Researcher: The target is a DUF385 domain-containing protein from Rubrobacteraceae: MAEAARERKAPPRLLMRVMNVIPRLVLRSPLHGLMDGKVLLLGFDGRRSGRRYTTPMSYVRVGDEVFMTTEAPWWKNLAGGAPVEMRLGGESRRGFAETLTREEGIAEVLRTILRHYPEYRRFVGVRVDERGRPEEETILEAARRGRVGIRVRLEDAA

The starting design is an 85-residue minibinder: DDFDYDDDEYTAKFAYDFARQILFPLADSKGMTVSTLEALKQAFRQEMQQIFESSDLSSSEREKLEKIKAAIEKAFQEALAILQQ

Here is the predicted structure of the unmutated complex.
Amino acid sequence: MAEAARERKAPPRLLMRVMNVIPRLVLRSPLHGLMDGKVLLLGFDGRRSGRRYTTPMSYVRVGDEVFMTTEAPWWKNLAGGAPVEMRLGGESRRGFAETLTREEGIAEVLRTILRHYPEYRRFVGVRVDERGRPEEETILEAARRGRVGIRVRLEDAA
Amino acid sequence: DDFDYDDDEYTAKFAYDFARQILFPLADSKGMTVSTLEALKQAFRQEMQQIFESSDLSSSEREKLEKIKAAIEKAFQEALAILQQ
């Protein structure tokens, strides 16, 4: 059996004070309800440090899978697959995250997200035609610009 | 190679992405206004000023926090641009 799970470490205190300013301000205001169903909290461990990190993520859920993208280098902590925890709509769920780093995979994640959350196009710089349909060339451009796709398979809730 | 919070550049990029994940859904929300988002930005600036004034920061720590603040302000500018489209 592998060695027992590493003791989790907190991120640097000053960094977390700064990162939590916006979430705290939103939670103390009427604005918190505006993000229901569109943002989850993703929890993961730093691969090198063992530190526990949490980040808000825009997402869509399709069945037992949750889809997200990021340009931030923290995605490397999930490379090769990693367990994650998520706060979804008031529930805590566990899942297994895989990264999609090839253009075709990233583009498919983007198409999946855009089908269920069209406004996500502004987050990733995807343009729409006059009928409101995402332009394929801009999806491919977004997939090529250092953005990675993340797909989480949810564990059974029981 | 593997990301963690140890690198200043990765920390600023994380802060930028973190802020965008919140601010863009807010900017797209029905009922959000430029005035409200500007008020949130101003409240953020006031909180940051308190952190700078109340913390015993080395020059290195101050430089790191300035980069994080700038990254978050960039996310605010982008979110405001969404509202003004």

How does it sit?

Modeller: Its first helix runs across target M19, P23, P56, W74 and F123. The second lies along the target's helical stretch from R17 to L31, the third reaches target L14 and I22, and the acidic N-terminal loop meets target R47 to Y53. All structures and binding effects here are computed estimates, untested by experiment.

Researcher: Take the candidate F3I/L40P. Binder F3 touches target W74 and N77, and binder L40 touches target L25.

Modeller: Computed binding is about level, so the start remains the running best. I3 moves to target R47 and K76, and P40 only grazes target L25. Neither original contact seems essential.

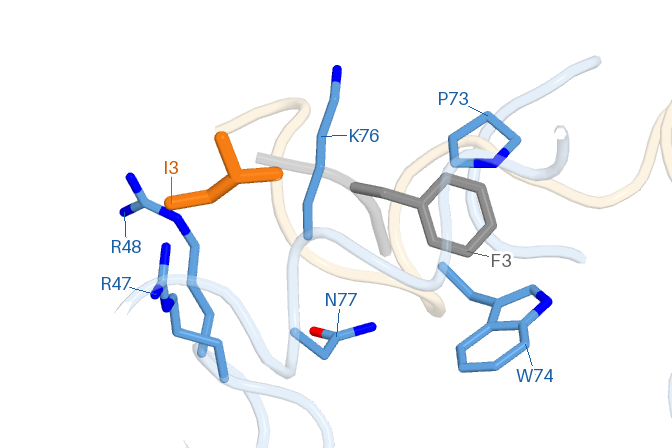
F3I near target R47, W74, K76 and N77, with the old side chain gray, the new one orange and target residues blue. The close-ups each come from a single predicted structure, whose polar contacts are dashed; some don't hold up in repeat predictions, and the text doesn't count them.

Researcher: What about D6E/F18Y? D6 forms a salt bridge with target R51, and F18 rests on target M19, P23, T55 and P56.

Modeller: The pair is predicted to be harmless, but brings no gain and is set aside. Y18 adds a hydrogen bond to the target's M19 backbone, while E6 loses the bridge. The effects may cancel, or both may be small.

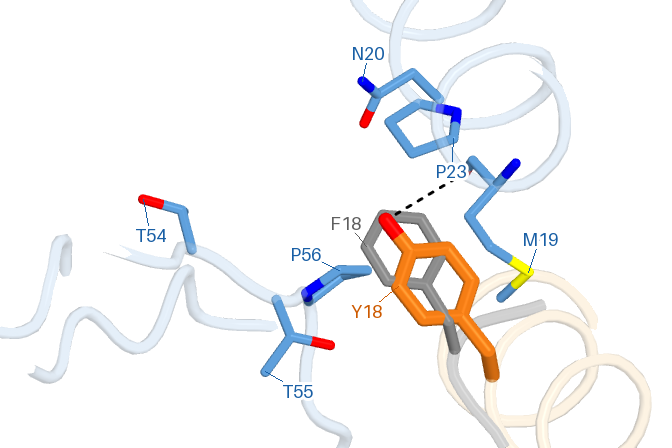
F18Y beside target M19, P23, T55 and P56.

Researcher: And A15I/L23M/A43M/F76L? A15 meets target M19, A43 meets target L25, and L23 and F76 meet target I22.

Modeller: The prediction hardly moves, and the start stays. I15 also reaches target L15 and M43 keeps its partner, but M23 and L76 largely leave target I22. These sites appear to tolerate hydrophobic swaps.

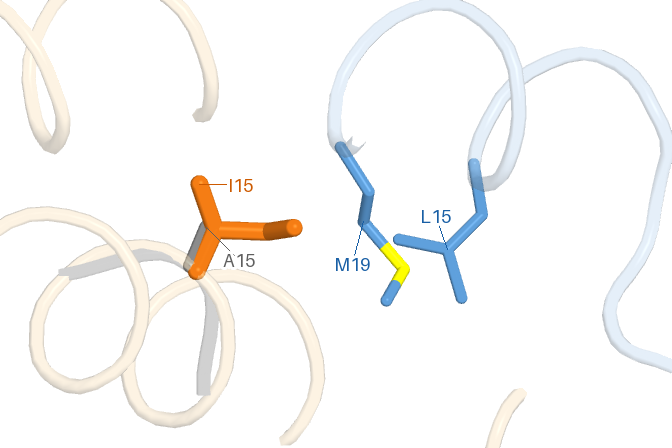
A15I with target L15 and M19.

Researcher: In D6A/D17N, D6 is the partner of target R51, while D17 hydrogen-bonds to target T70 and touches A72.

Modeller: It is predicted to bind more weakly and is dropped. Neither new residue holds a steady contact. Since D6E also lost the bridge without an overall penalty, D17N is the likelier cause; an amide generally accepts hydrogen bonds less strongly than a carboxylate.

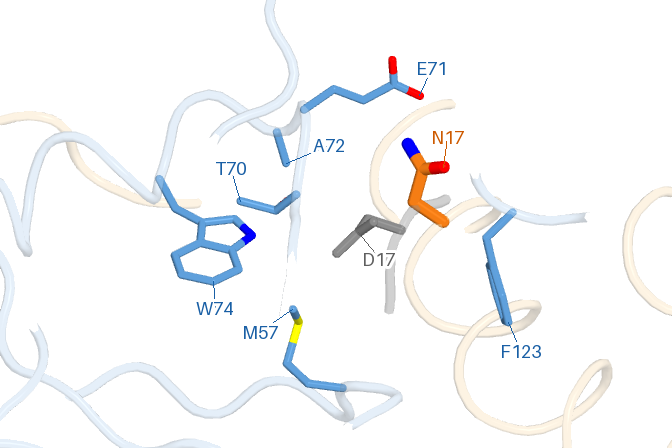
D17N near target T70, A72 and W74.

Researcher: How does F18Y/I22L fare? F18 sits on the target's M19 to P56 patch, and binder I22 against target I22, P23, M35 and P56.

Modeller: It comes out ahead in the prediction and becomes the running best. Y18 keeps the ring's contacts and bonds to the target's M19 backbone, while L22 keeps isoleucine's partners. Leucine may fit better and generally favors a helix. But F18Y gave no gain alongside D6E, and neither mutation is isolated.

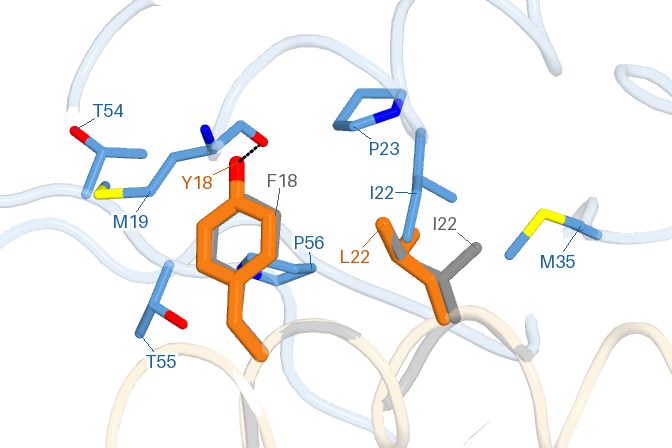
F18Y and I22L against target M19, I22, P23, M35 and P56.

Researcher: Consider D17L/L40I/L57E/I82L. On the target, D17 bonds to T70, L40 touches L25, L57 touches L14 and I82 grazes R122.

Modeller: Computed binding goes down sharply, so none is kept. I40 and L82 gain contacts, but L17 cannot bond to target T70, and E57 leaves target L14. Those two losses are plausible causes.

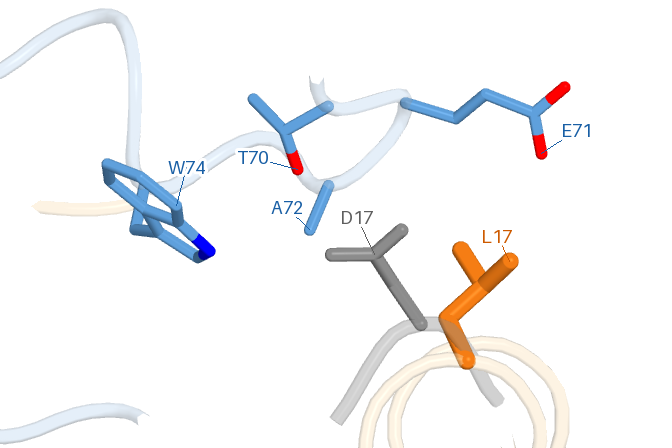
D17L beside target T70, E71, A72 and W74.

Researcher: What of L57S/L65Y, where both binder leucines touch target L14?

Modeller: This is a far poorer predicted binder, and is discarded. The pose shifts, S57 loses contact, and Y65 spreads over target L14, R17 and V21. Both polar replacements of binder L57 accompany large losses, suggesting that target L14 needs hydrophobic cover, though tyrosine's bulk could contribute.

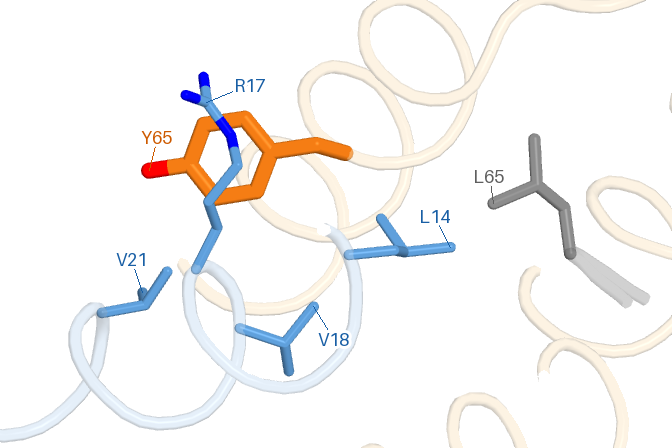
L65Y near target L14, R17, V18 and V21, with the old binder laid onto the new pose.

Researcher: In D1T/F14L, D1 only brushes target R47, R48 and K76, and F14 lies against target M19, T55 and W74.

Modeller: The pair is predicted to be harmful and is left out. T1 stays peripheral, while binder L14 retains only target M19. Leucine probably cannot span the space the aromatic ring fills.

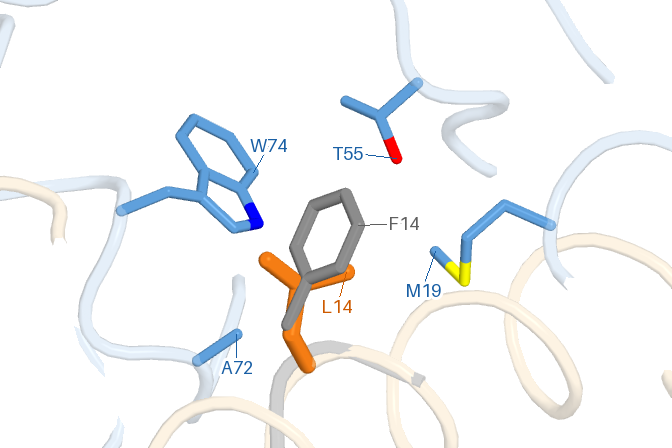
F14L among target M19, T55 and W74.

Researcher: And D6S/Q21L? D6 has no steady partner in the running best. Q21 touches target P56, M57 and F123 and hydrogen-bonds to the backbone of S58 and T69.

Modeller: It falls far behind in the prediction and is rejected. S6 stays free and the pose shifts. L21 finds contacts, including target V39, but cannot replace the amide's hydrogen bonds, which likely hold the helix in place.

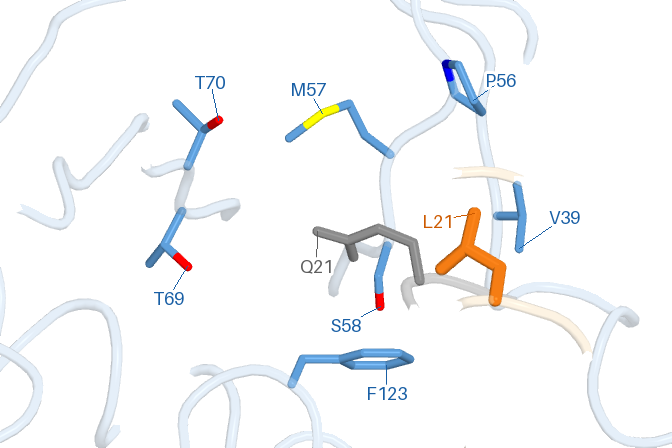
Q21L near target V39, P56, S58, T69 and F123.

Researcher: Take R20Y/I82V. R20 pairs with target E71, bonds to the F123 backbone and lies near the positive R147; I82 grazes target R122.

Modeller: Computed binding is essentially unchanged, and the running best stands. Y20 still touches target F123, and V82 makes a backbone hydrogen bond to target R122. Relief of charge repulsion may offset the lost polar bonds.

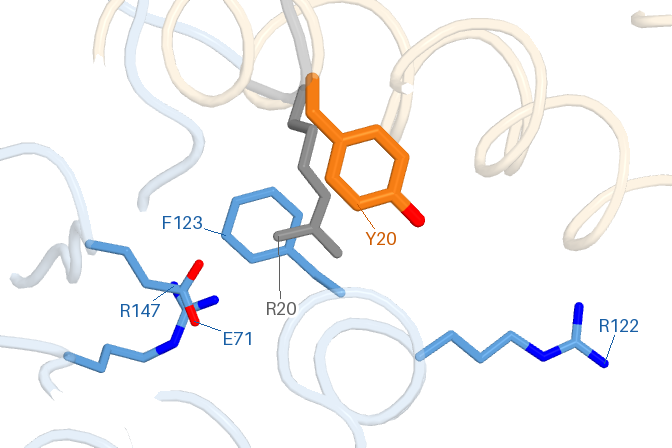
R20Y with target E71, F123 and R147.

Researcher: What about L23H/E47Q? L23 touches target I22, while E47 touches target V21 and forms a salt bridge with R24.

Modeller: Predicted binding is weaker, so neither carries forward. Q47 keeps target V21 but loses the bridge, and H23 hardly reaches target I22. The missing charge, a polar ring in a hydrophobic spot, or both could be responsible.

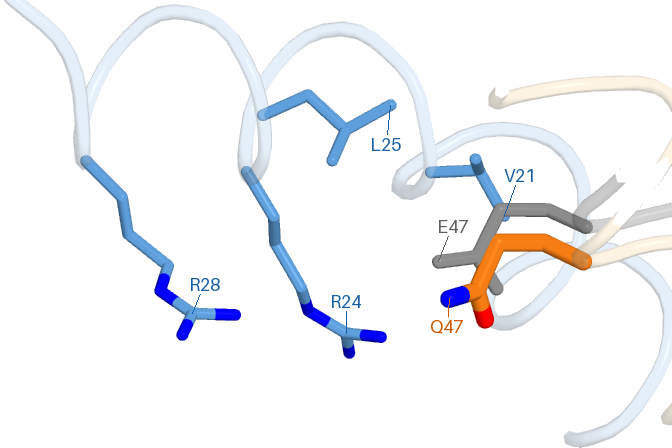
E47Q beside target V21, R24 and L25.

Researcher: In P25K/F76Y, P25 meets target K38 and V39, and F76 meets target I22.

Modeller: It comes out even in the prediction and is not adopted. K25 adds target M35 and a hydrogen bond to Y117, while Y76 loses contact. Again, the binder's F76 contact looks dispensable.

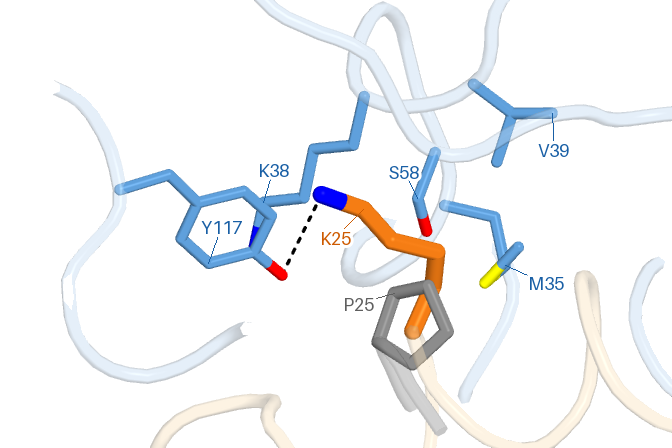
P25K near target M35, K38, V39 and Y117.

Researcher: And D2N/L23M? D2 bonds to the target backbone from R47 to S49, and L23 touches target I22.

Modeller: These are predicted to be harmless, leaving the running best as it is. N2 keeps only target R48, and M23 skims target I22 and V26. Binder D4 picks up hydrogen bonds to target S49, perhaps compensating.

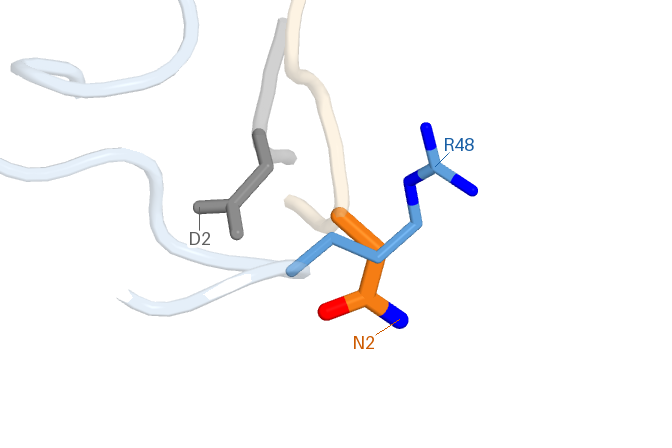
D2N beside target R48, with the old binder laid onto the new pose.

Researcher: Consider F3D/Y5D/Y10F/T11H. On the target, F3 touches Y53, Y5 touches P11, P12, L15 and Y53, Y10 touches P73, and T11 touches L15.

Modeller: This is predicted to bind more tightly, and all four join the running best. D3 forms a salt bridge with target R48, and D5 a hydrogen bond to target S49. F10 adds target Y53 and W74, and H11 meets target P12. Acidic residues plausibly suit this arginine-rich target loop, but the credit is shared.

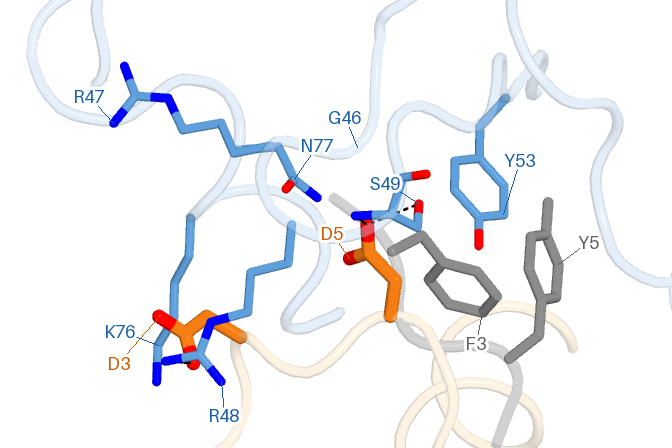
Y5D and F3D near target R48, S49, Y53 and K76, with the old binder laid onto the new pose.

Researcher: What of Q21P/F24T/S55R/L83M? Q21 bonds to the target's S58 and T69 backbone, and F24 lies among target Y117, Y120 and F123. S55 bonds to target R17, and L83 grazes target R122.

Modeller: It is predicted to be very harmful and is dropped. P21 makes only faint contact and the others hold none steadily. Proline removes the amide and may distort the helix, threonine gives up aromatic packing, and arginine could repel target R17. Any of these might contribute.

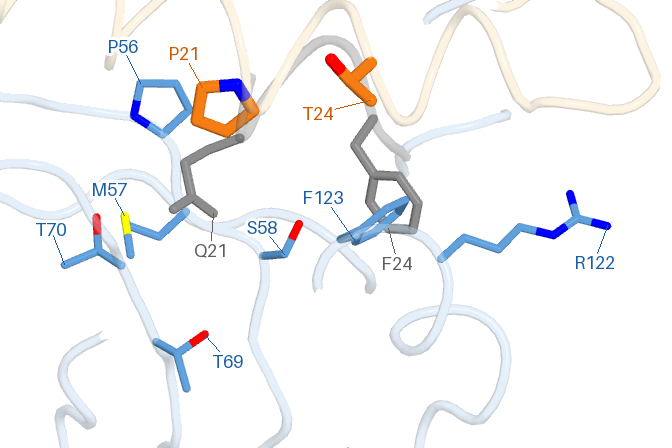
Q21P and F24T near target P56, S58, T69 and F123.

Researcher: And K13A/P25A? K13 touches target P73, and P25 touches target K38 and V39.

Modeller: Computed binding goes up, making this the running best. A13 still meets target P73, while A25 only brushes its neighbors, so their contacts don't explain the gain. Alanine may steady the first helix, although replacing P25 with lysine brought no gain alongside F76Y.

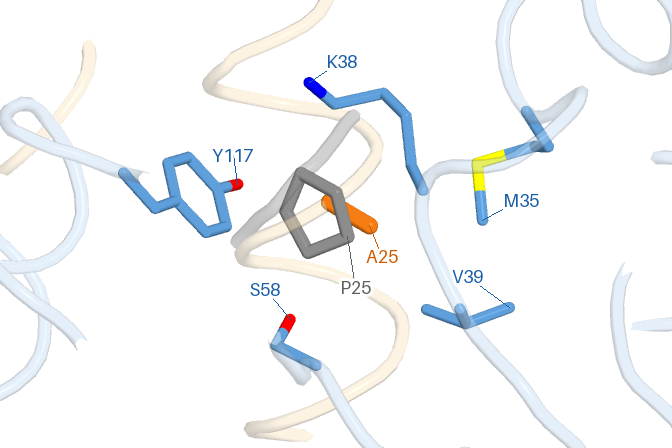
P25A near target M35, K38 and V39.

Researcher: Which design is best overall?

Modeller: That one, carrying F3D/Y5D/Y10F/T11H/K13A/F18Y/I22L/P25A. It has a confidently modelled interface and is predicted to bind far more tightly than the start.

Its sequence is: DDDDDDDDEFHAAFAYDYARQLLFALADSKGMTVSTLEALKQAFRQEMQQIFESSDLSSSEREKLEKIKAAIEKAFQEALAILQQ

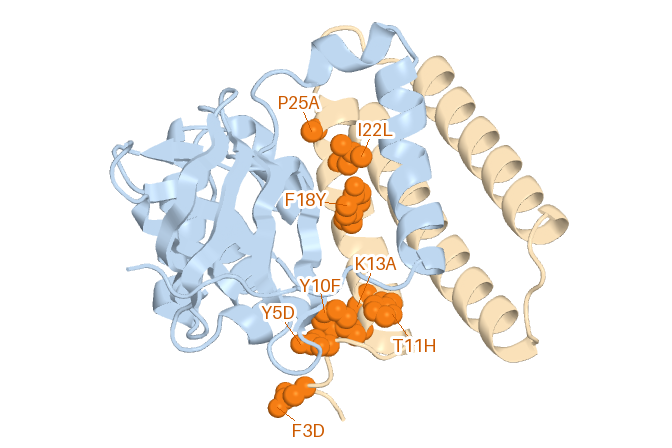
The whole final complex, with the target pale blue, the binder pale orange and side chains that differ from the start as orange spheres.

Researcher: So what does this target want from a binder?

Modeller: The predictions favor a first helix that combines hydrophobic packing with well-placed polar groups. That means aromatics at binder positions 10 and 14 by target Y53 and W74, at 18 by target M19 and P56, and at 24 by target Y120 and F123, with leucine at 22 against target M35. Binder D17 supplies a carboxylate for target T70, and Q21 an amide for the backbone of target S58 and T69.

Around that core, they favor acidic residues facing the target's R47 to R51 loop and R24, leucines at binder 57 and 65 covering target L14, and alanines at binder 13 and 25. Binder positions 2, 20, 40 and 76 look more forgiving. Most of this is inferred from grouped mutations, but the changes to avoid appear to be removing the hydrogen-bonding groups at binder 17 or 21, shrinking the rings at 14 or 24, and making 57 polar.